Engineer: The target is the nucleoid-associated protein EYN93_15730 from a Planctomycetaceae bacterium: MFKSIGNMNALMKKAQEMGGRVEELNGRLESETVSGSAGGGMVSVSMTGLGDVISVSIDPQLVEKNECEMIEDLVRAAVNEAREKTKSLHARLTQEMTAELGIPGLTEALENLEPLDDA

The starting nanobody, numbered sequentially, is: QVQLQESGGGLVQAGGSLRLSCAASGSTSRIKSAGWYRQAPGKEREFVAGIIGDGYTFYADSVKGRFTISRDNDTVYLQMNSLKPEDTAVYYCAASETYAGLKEPDADYWGQGTQVTVSS

The predicted pose of the binder on its target:
């Protein structure tokens, strides 16, 4: 059930190690790039693993033809696809980190938290 | 409100051609995107080709150069050339009321599907 004071010291050491791994995870997410696209590539968006948008690309023919509603819809879809990929990347890297620590149930617990760069 | 009916499937030898049709009926004025998906036995449904707006088209890599999507009024066509055995699948017509909705997360309307079988 709950552990003695001696086990509290072991938990504090594990917490310190996890803090270092969390920082490493955040650094890996920042260095990774994902992309989303829509309309067969007429709109594309790239992001870091932390969700910072790096670039947005829009096919010039959409602009030349004043396809405003299409542009808006495709940008939204491209951003959402990129965002889903950041979630998948975060989950994969979290699983790798927690597998190295060997703490039962930790992977699932951490996957339900917000991205670490926002903390 | 919108009904989609596919036709044109069948049995064809490898290297052959088929042309699929998808007739849309009902409240079709709201349709902004349409396209084709396919599903082989034991596999997940996959995107094949799409057409949005007044003729912006796009294709899955596996069919580029062999398949051509087009539209005439409320009918969407898929011309399939140089067919391969791996093209064997049930082909579904799909449509959406948004430009991106054909692939996000799924289309609004679906046909019942038409079987395409490519023999070696």
């Amino acid at each position: 059930m709950f552990k003695s004071i001696g086990n509290m010291n072991a938990l504090m050491k594990k917490a310190q190690e996890m803090g270092g791994r969390v920082e490493e995870l955040n650094g890996r997410l920042e260095s990774e790039t994902v992309s989303g696209s829509a309309g067969g590539g007429m709109v594309s968006v790239s992001m870091t693993g932390l969700g910072d948008v790096i670039s947005v690309s829009i096919d010039p023919q959409l602009v030349e033809k004043n396809e405003c509603e299409m542009i808006e819809d495709l940008v939204r879809a491209a951003v959402n696809e990129a965002r889903e990929k950041t979630k998948s990347l975060h989950a994969r890297l979290t699983q790798e980190m927690t597998a190295e620590l060997g703490i039962p149930g930790l992977t699932e617990a951490l996957e339900n938290l917000e991205p670490l760069d926002d903390a | 409100q919108v009904q989609l009916q596919e036709s044109g499937g069948g049995l064809v030898q490898a290297g052959g051609s088929l042309r699929l049709s998808c007739a849309a009926s009902g409240s079709t004025s709201r349709i902004k995107s349409a396209g084709w998906y396919r599903q082989a036995p034991g596999k997940e449904r996959e995107f094949v080709a799409g057409i949005i707006g007044d003729g912006y088209t796009f294709y899955a890599d596996s069919v580029k150069g062999r398949f051509t999507i087009s539209r005439d009024n409320d009918t969407v066509y898929l011309q399939m050339n140089s067919l391969k055995p791996e093209d064997t699948a049930v082909y579904y017509c799909a449509a959406s009321e948004t430009y991106a909705g054909l692939k996000e997360p799924d289309a609004d309307y679906w046909g019942q599907g038409t079987q395409v079988t490519v023999s070696s």

Analyst: Every structure and binding outcome here is computed, not measured.

Engineer: What happens to predicted binding with Y56K and Y99W? In CDR2, Y56 lies against target M42, Q61, L62 and M70 and hydrogen-bonds to E67. In CDR3, Y99 touches target E69 and M70, and contacts D73, including through a backbone hydrogen bond.

Analyst: It gets much weaker, and no reliable pose emerges. Lysine may suit the greasy methionine patch poorly, but tryptophan's bulk could also matter.

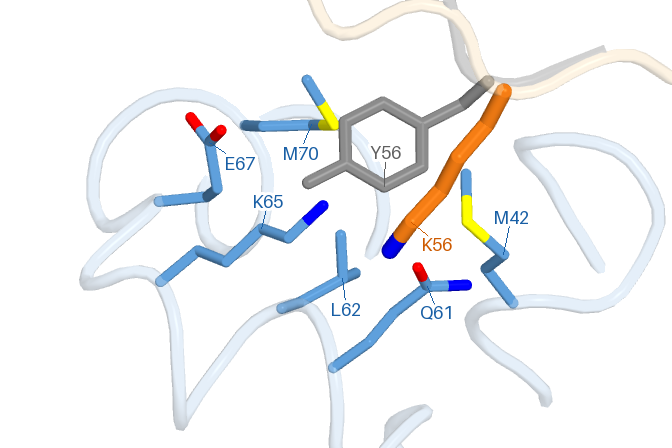
Y56K overlaid on the earlier pose near target M42, E67 and M70, with the old side chain gray, the new orange and target residues blue. In every panel, a dashed line is a polar contact in that particular model; the text follows the consensus of the predictions, so the two can differ.

Engineer: Compare an I52L, G55E mutant with the starting design: which is predicted to bind more tightly? Both positions are in CDR2, where I52 touches target M42 and M70, and G55 has no steady contact.

Analyst: The mutant, which becomes the working design. L52 additionally reaches target L74, and E55 forms a salt bridge with target K65. Either better hydrophobic fit or charge pairing could contribute.

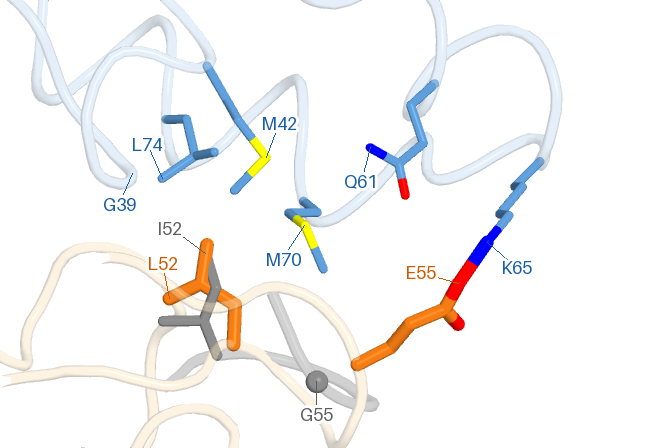
I52L and G55E with target M42, K65, M70 and L74.

Engineer: Next are Y56N, replacing the ring beside target M42 and M70, and E104I, replacing a CDR3 glutamate that pairs with target R76 and touches A77. Is predicted binding stronger or weaker?

Analyst: Weaker. N56 keeps the methionines and hydrogen-bonds to target K65, but loses Q61, L62 and E67. I104 makes no steady contact, though binder K103 gains a salt bridge to target E81. Asparagine probably covers too little surface, and the lost R76 pairing may add to the cost.

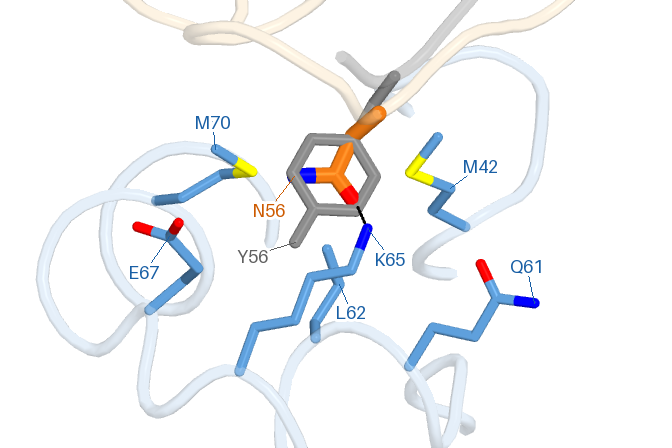
Y56N with target M42, Q61, L62, K65 and M70.

Engineer: Would it be expected to bind better or worse after L52G, Y99M, A100T and E104D? L52 meets the target's methionines and L74, the backbones of Y99 and A100 bond to target D73, and E104 pairs with target R76.

Analyst: Far worse, with no dependable pose. Stripping a hydrophobic side chain and an aromatic ring plausibly undermines the fit around target M70, though no single substitution can be blamed.

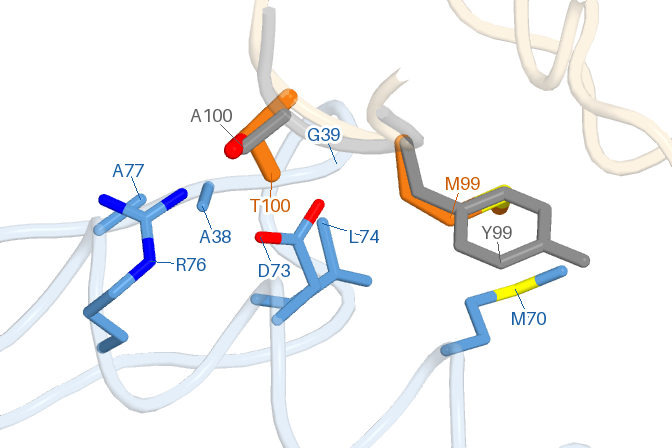
A100T and Y99M overlaid on the earlier pose near target M70, D73 and L74.

Engineer: Tighter or looser in the model after Y56W, Y99P, A100S and E104K? These alter the rings flanking target M70, the alanine bonded to target D73 and the partner of target R76.

Analyst: Much looser, and the complex is too uncertain to read. Proline lacks a backbone amide hydrogen, lysine could repel R76, and tryptophan may crowd its site.

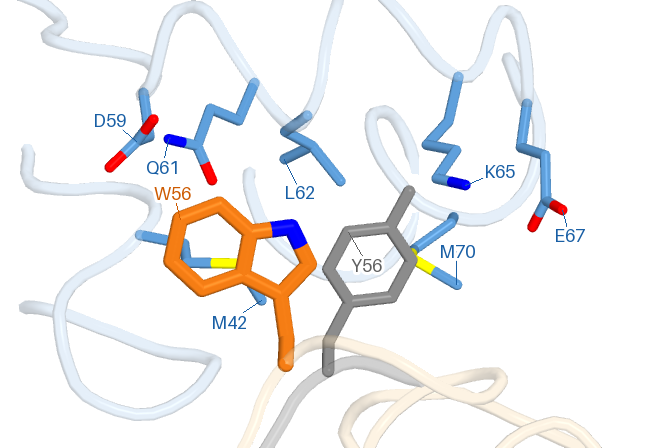
Y56W with target M42, L62, E67 and M70.

Engineer: Is a mutant with F58Y, T98R, D106E and A107V a poorer predicted binder than the working design? F58 in CDR2 rests on target G39 and G40. In CDR3, T98 grazes target D73, while D106 and A107 have no steady contact.

Analyst: No, a better one, and it becomes the working design. Y58 stays on the glycines. R98 forms a salt bridge with target D73, despite lying near the positive R76. E106 pairs with R76 as binder E104 lets go, and V107 has no steady contact. Binder A100 gains target L74, and binder K103 gains target A38 and the S37 backbone. Better charge matching along the helix may explain the gain, but no substitution is isolated.

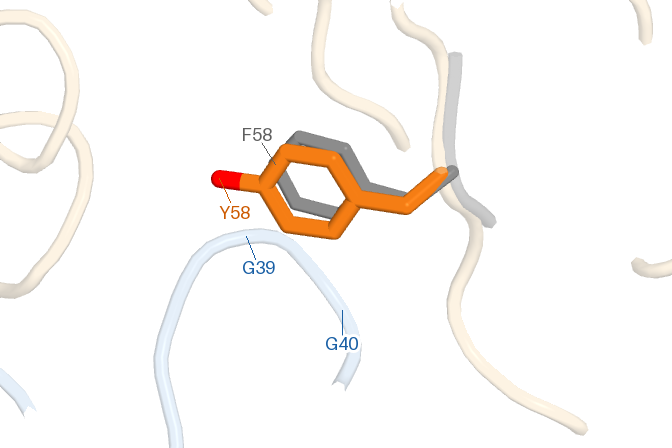
F58Y with target G39 and G40.

Engineer: What happens to modelled binding with Y58L and R98Y? Y58 covers the target's glycines, and R98 pairs with target D73.

Analyst: It gets weaker. L58 touches only G39, Y98 meets D73 without a salt bridge, and binder L52 loses its hydrophobic contacts. A flat ring probably suits the exposed glycine backbone better, and the lost charge may matter too.

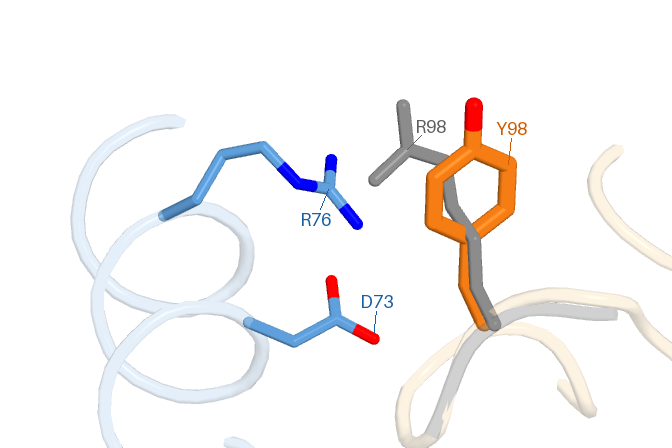
R98Y with target D73 and R76.

Engineer: Take Y56L, Y58F, Y99E and E106T, changing the tyrosines on the target's methionines and glycines, plus the partner of target R76. Which has the higher predicted affinity, mutant or working design?

Analyst: The working design, by far. The mutant has no convincing pose. Among several possible causes, E99 would bring negative charge toward target E69 and D73.

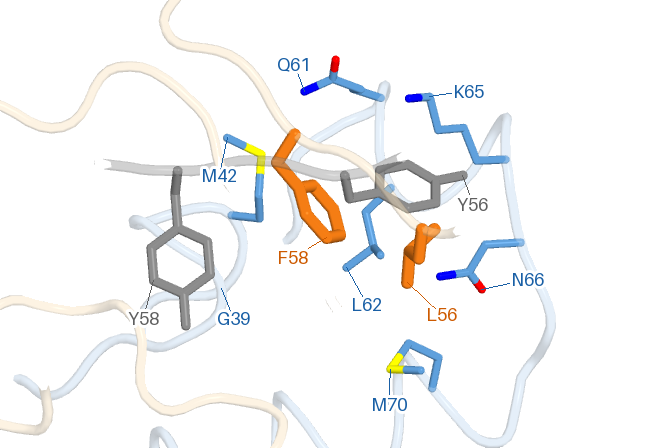
Y56L and Y58F with target G39, M42, L62 and M70.

Engineer: L52V shortens the side chain touching target M42, M70 and L74, and Y99A removes the ring against target E69 and M70. Stronger or weaker, as predicted?

Analyst: Much weaker. V52 loses L74, while A99 keeps M70 and the backbone bond to D73 but loses E69. That bond apparently isn't enough. I suspect the missing ring, although both side chains shrink together.

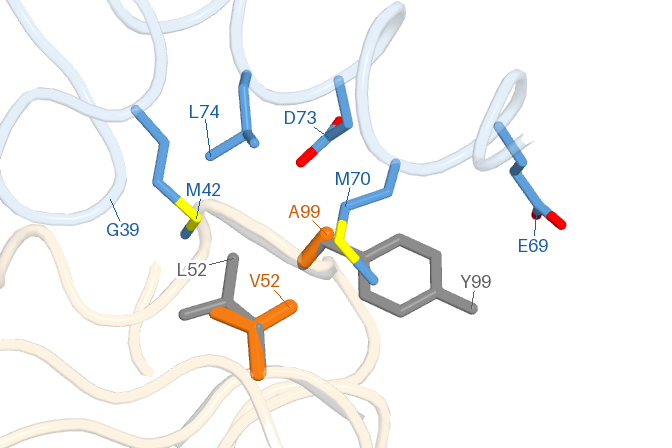
Y99A and L52V with target M42, E69, M70, D73 and L74.

Engineer: Better or worse predicted binding after Y56F and S96G? Y56 hydrogen-bonds to target E67, and S96 in CDR3 has no steady contact.

Analyst: Neither, it should be similar, so the working design stays. F56 loses the hydrogen bond but keeps the other contacts and adds target K65. G96 stays clear, and binder A100 and K103 shed some contacts. The ring seems to matter more than its hydroxyl.

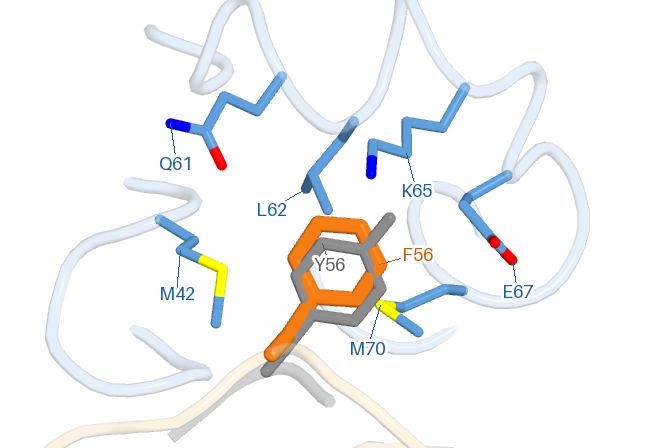
Y56F with target M42, L62, K65, E67 and M70.

Engineer: Should we expect tighter or looser binding after L52T and Y56I? Both original residues lie against target M42 and M70.

Analyst: Far looser. T52 has no steady contact, I56 touches only target M42 and K65, and binder K32 in CDR1 loses its salt bridge to target E69. These smaller, beta-branched side chains probably cover the hydrophobic patch poorly.

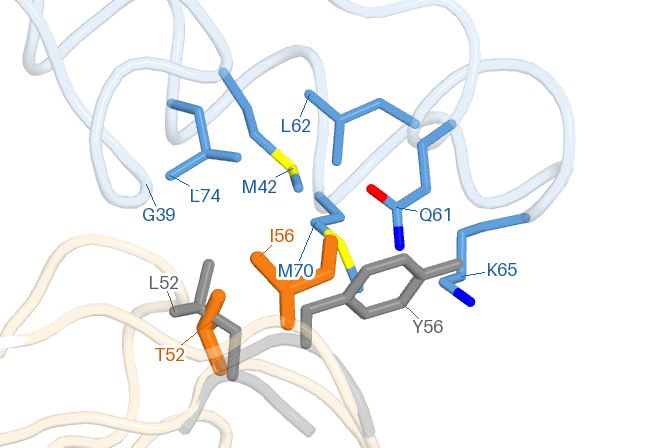
Y56I and L52T with target M42, K65, M70 and L74.

Engineer: Is an S33A, Y56F mutant predicted to bind more poorly? S33 in CDR1 has no steady contact, and Y56 bonds to target E67.

Analyst: No, about equally, so it isn't adopted. A33 stays off the target, and binder K103 slips from target A38 and A77. F56 again covers the methionines, which likely preserves the fit.

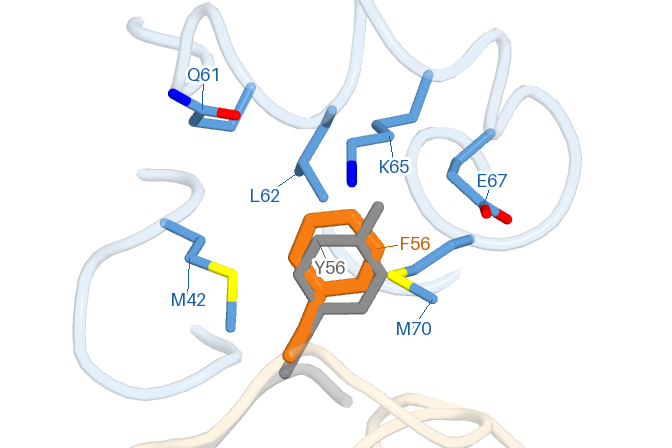
Y56F with target M42, Q61, L62 and M70.

Engineer: What happens to predicted binding with S96G and E97L? Neither CDR3 residue steadily touches the target.

Analyst: It's roughly unchanged, and we keep the working design. Neither replacement makes steady contact, which probably explains the tolerance, although contacts shift at binder Y56, A100 and K103.

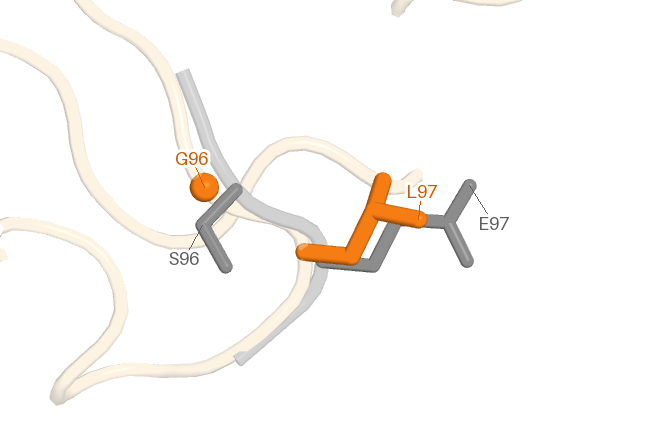
S96G and E97L, with no target residue close enough to draw.

Engineer: Compare E55G, Y56F, Y58F and K103R with the working design: which binds more tightly in the prediction? E55 pairs with target K65, the tyrosines cover the target's methionines and glycines, and K103 meets target S37, A38, A77 and E81.

Analyst: The working design, by a wide margin. Both rings stay in contact, but G55 loses K65 and R103 keeps only the E81 salt bridge. Binder K32 loses target E69, and binder D54 comes near the like-charged target E67. Since Y56F is tolerated elsewhere, the other substitutions or their combination are likelier causes.

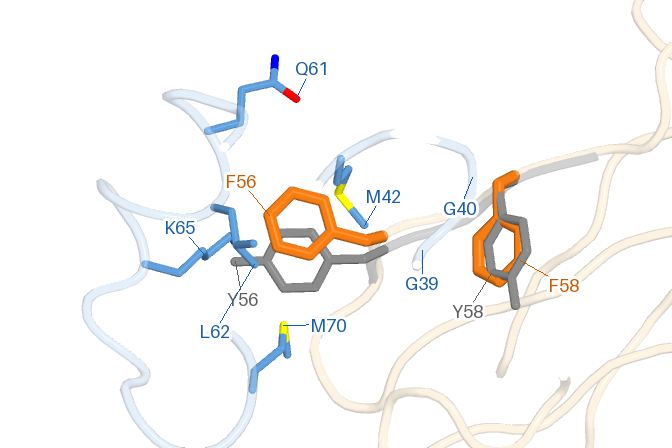
Y56F and Y58F with target G39, G40, M42 and M70.

Engineer: Stronger or weaker computed binding with A34M and Y56F? A34 in CDR1 has no steady contact, while Y56 spans the target's methionines and E67.

Analyst: Neither, so nothing is carried forward. M34 stays off the target and F56 keeps the ring's contacts, again suggesting that the hydroxyl is dispensable.

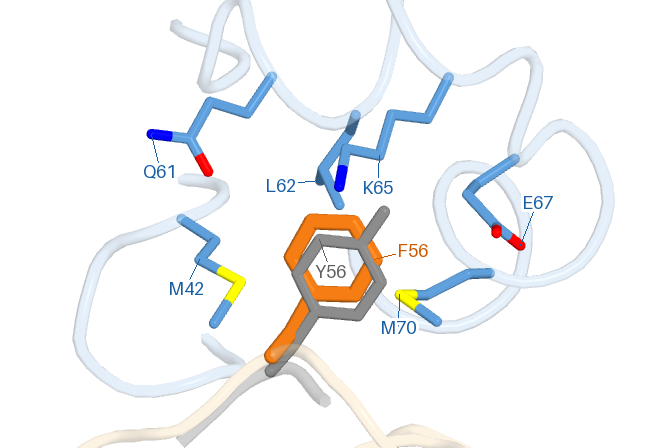
Y56F with target M42, L62, E67 and M70.

Engineer: Would predicted binding be better or worse after Y56W, R98Y, Y99S and A100Y? Y56 covers the target's methionines, and the other three all engage target D73.

Analyst: Far worse, without a trustworthy pose. Losing the R98 charge and Y99 ring while enlarging positions 56 and 100 could spoil the fit in several ways.

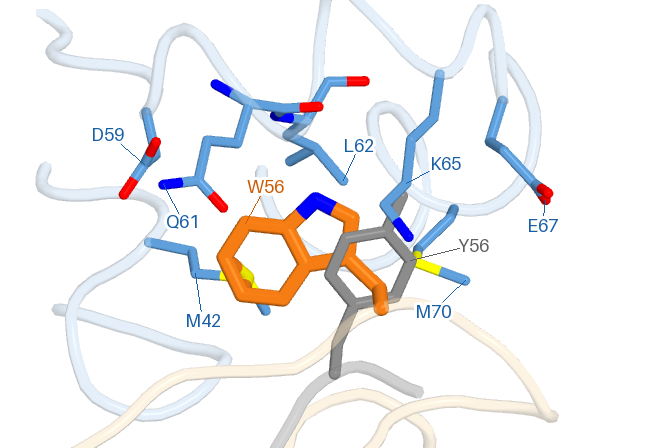
Y56W with target M42, Q61, L62 and M70.

Engineer: Tighter or looser in the model after E55Y, Y56E, Y99H and G101R? E55 pairs with target K65, the tyrosines flank target M70, and G101 in CDR3 just brushes target D73.

Analyst: Much looser, with no settled pose. E56 would put an acid on a hydrophobic patch beside target E67, a plausible cause among several.

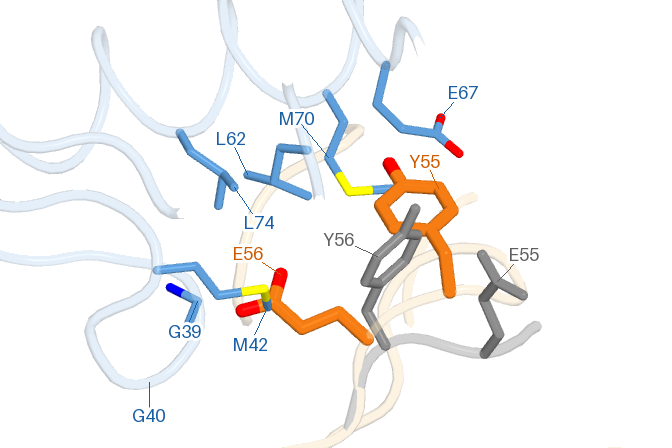
Y56E and E55Y overlaid on the earlier pose near target M42, L62, E67 and M70.

Engineer: Is an L52V, E55Y mutant a poorer predicted binder? L52 reaches target M42, M70 and L74, and E55 pairs with target K65.

Analyst: No, an equivalent one, and the working design stays. V52 keeps only the methionines, Y55 has no steady contact, and binder K32 loses target E69. The contacts don't explain why this costs so little, but valine's tolerance points toward Y99A in the earlier L52V, Y99A mutant.

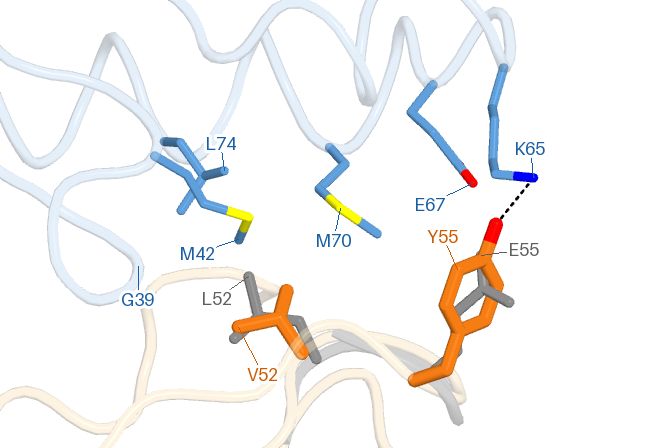
L52V and E55Y with target M42, K65, M70 and L74.

Engineer: Which design is best overall?

Analyst: The one carrying I52L, G55E, F58Y, T98R, D106E and A107V. It is predicted to bind far better than the start, with moderate confidence in the interface: QVQLQESGGGLVQAGGSLRLSCAASGSTSRIKSAGWYRQAPGKEREFVAGILGDEYTYYADSVKGRFTISRDNDTVYLQMNSLKPEDTAVYYCAASERYAGLKEPEVDYWGQGTQVTVSS

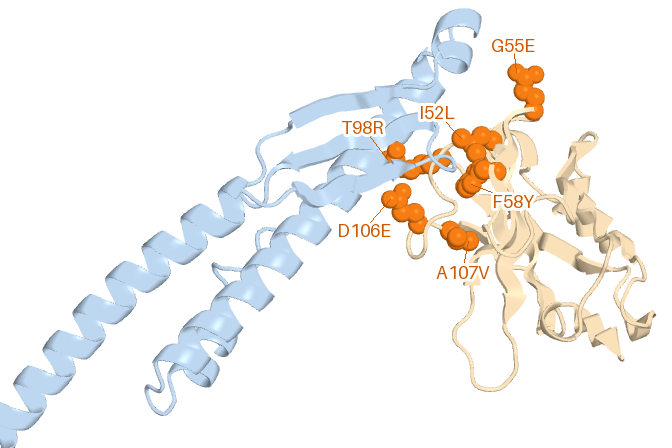
The final complex, with the target pale blue, the binder pale orange and side chains differing from the start as orange spheres.

Engineer: What does this target want from a binder?

Analyst: The predictions favor hydrophobic cover for target M42 and M70: tyrosine or phenylalanine at binder position 56, leucine or valine at 52, and tyrosine at 99. They also favor a ring at 58 over target G39 and G40, with the backbones of Y99 and A100 bonding to target D73.

Around that core, the favored design pairs binder R98 with target D73, E106 with target R76, and K103 with target E81. The salt bridges from binder E55 and K32 appear less essential.

The predictions argue against charged or non-aromatic residues at binder position 56, glycine or threonine at 52, and replacing Y99. Mutants with tryptophan at 56 also fare badly. All these changes come alongside other substitutions, so their individual costs remain inferences.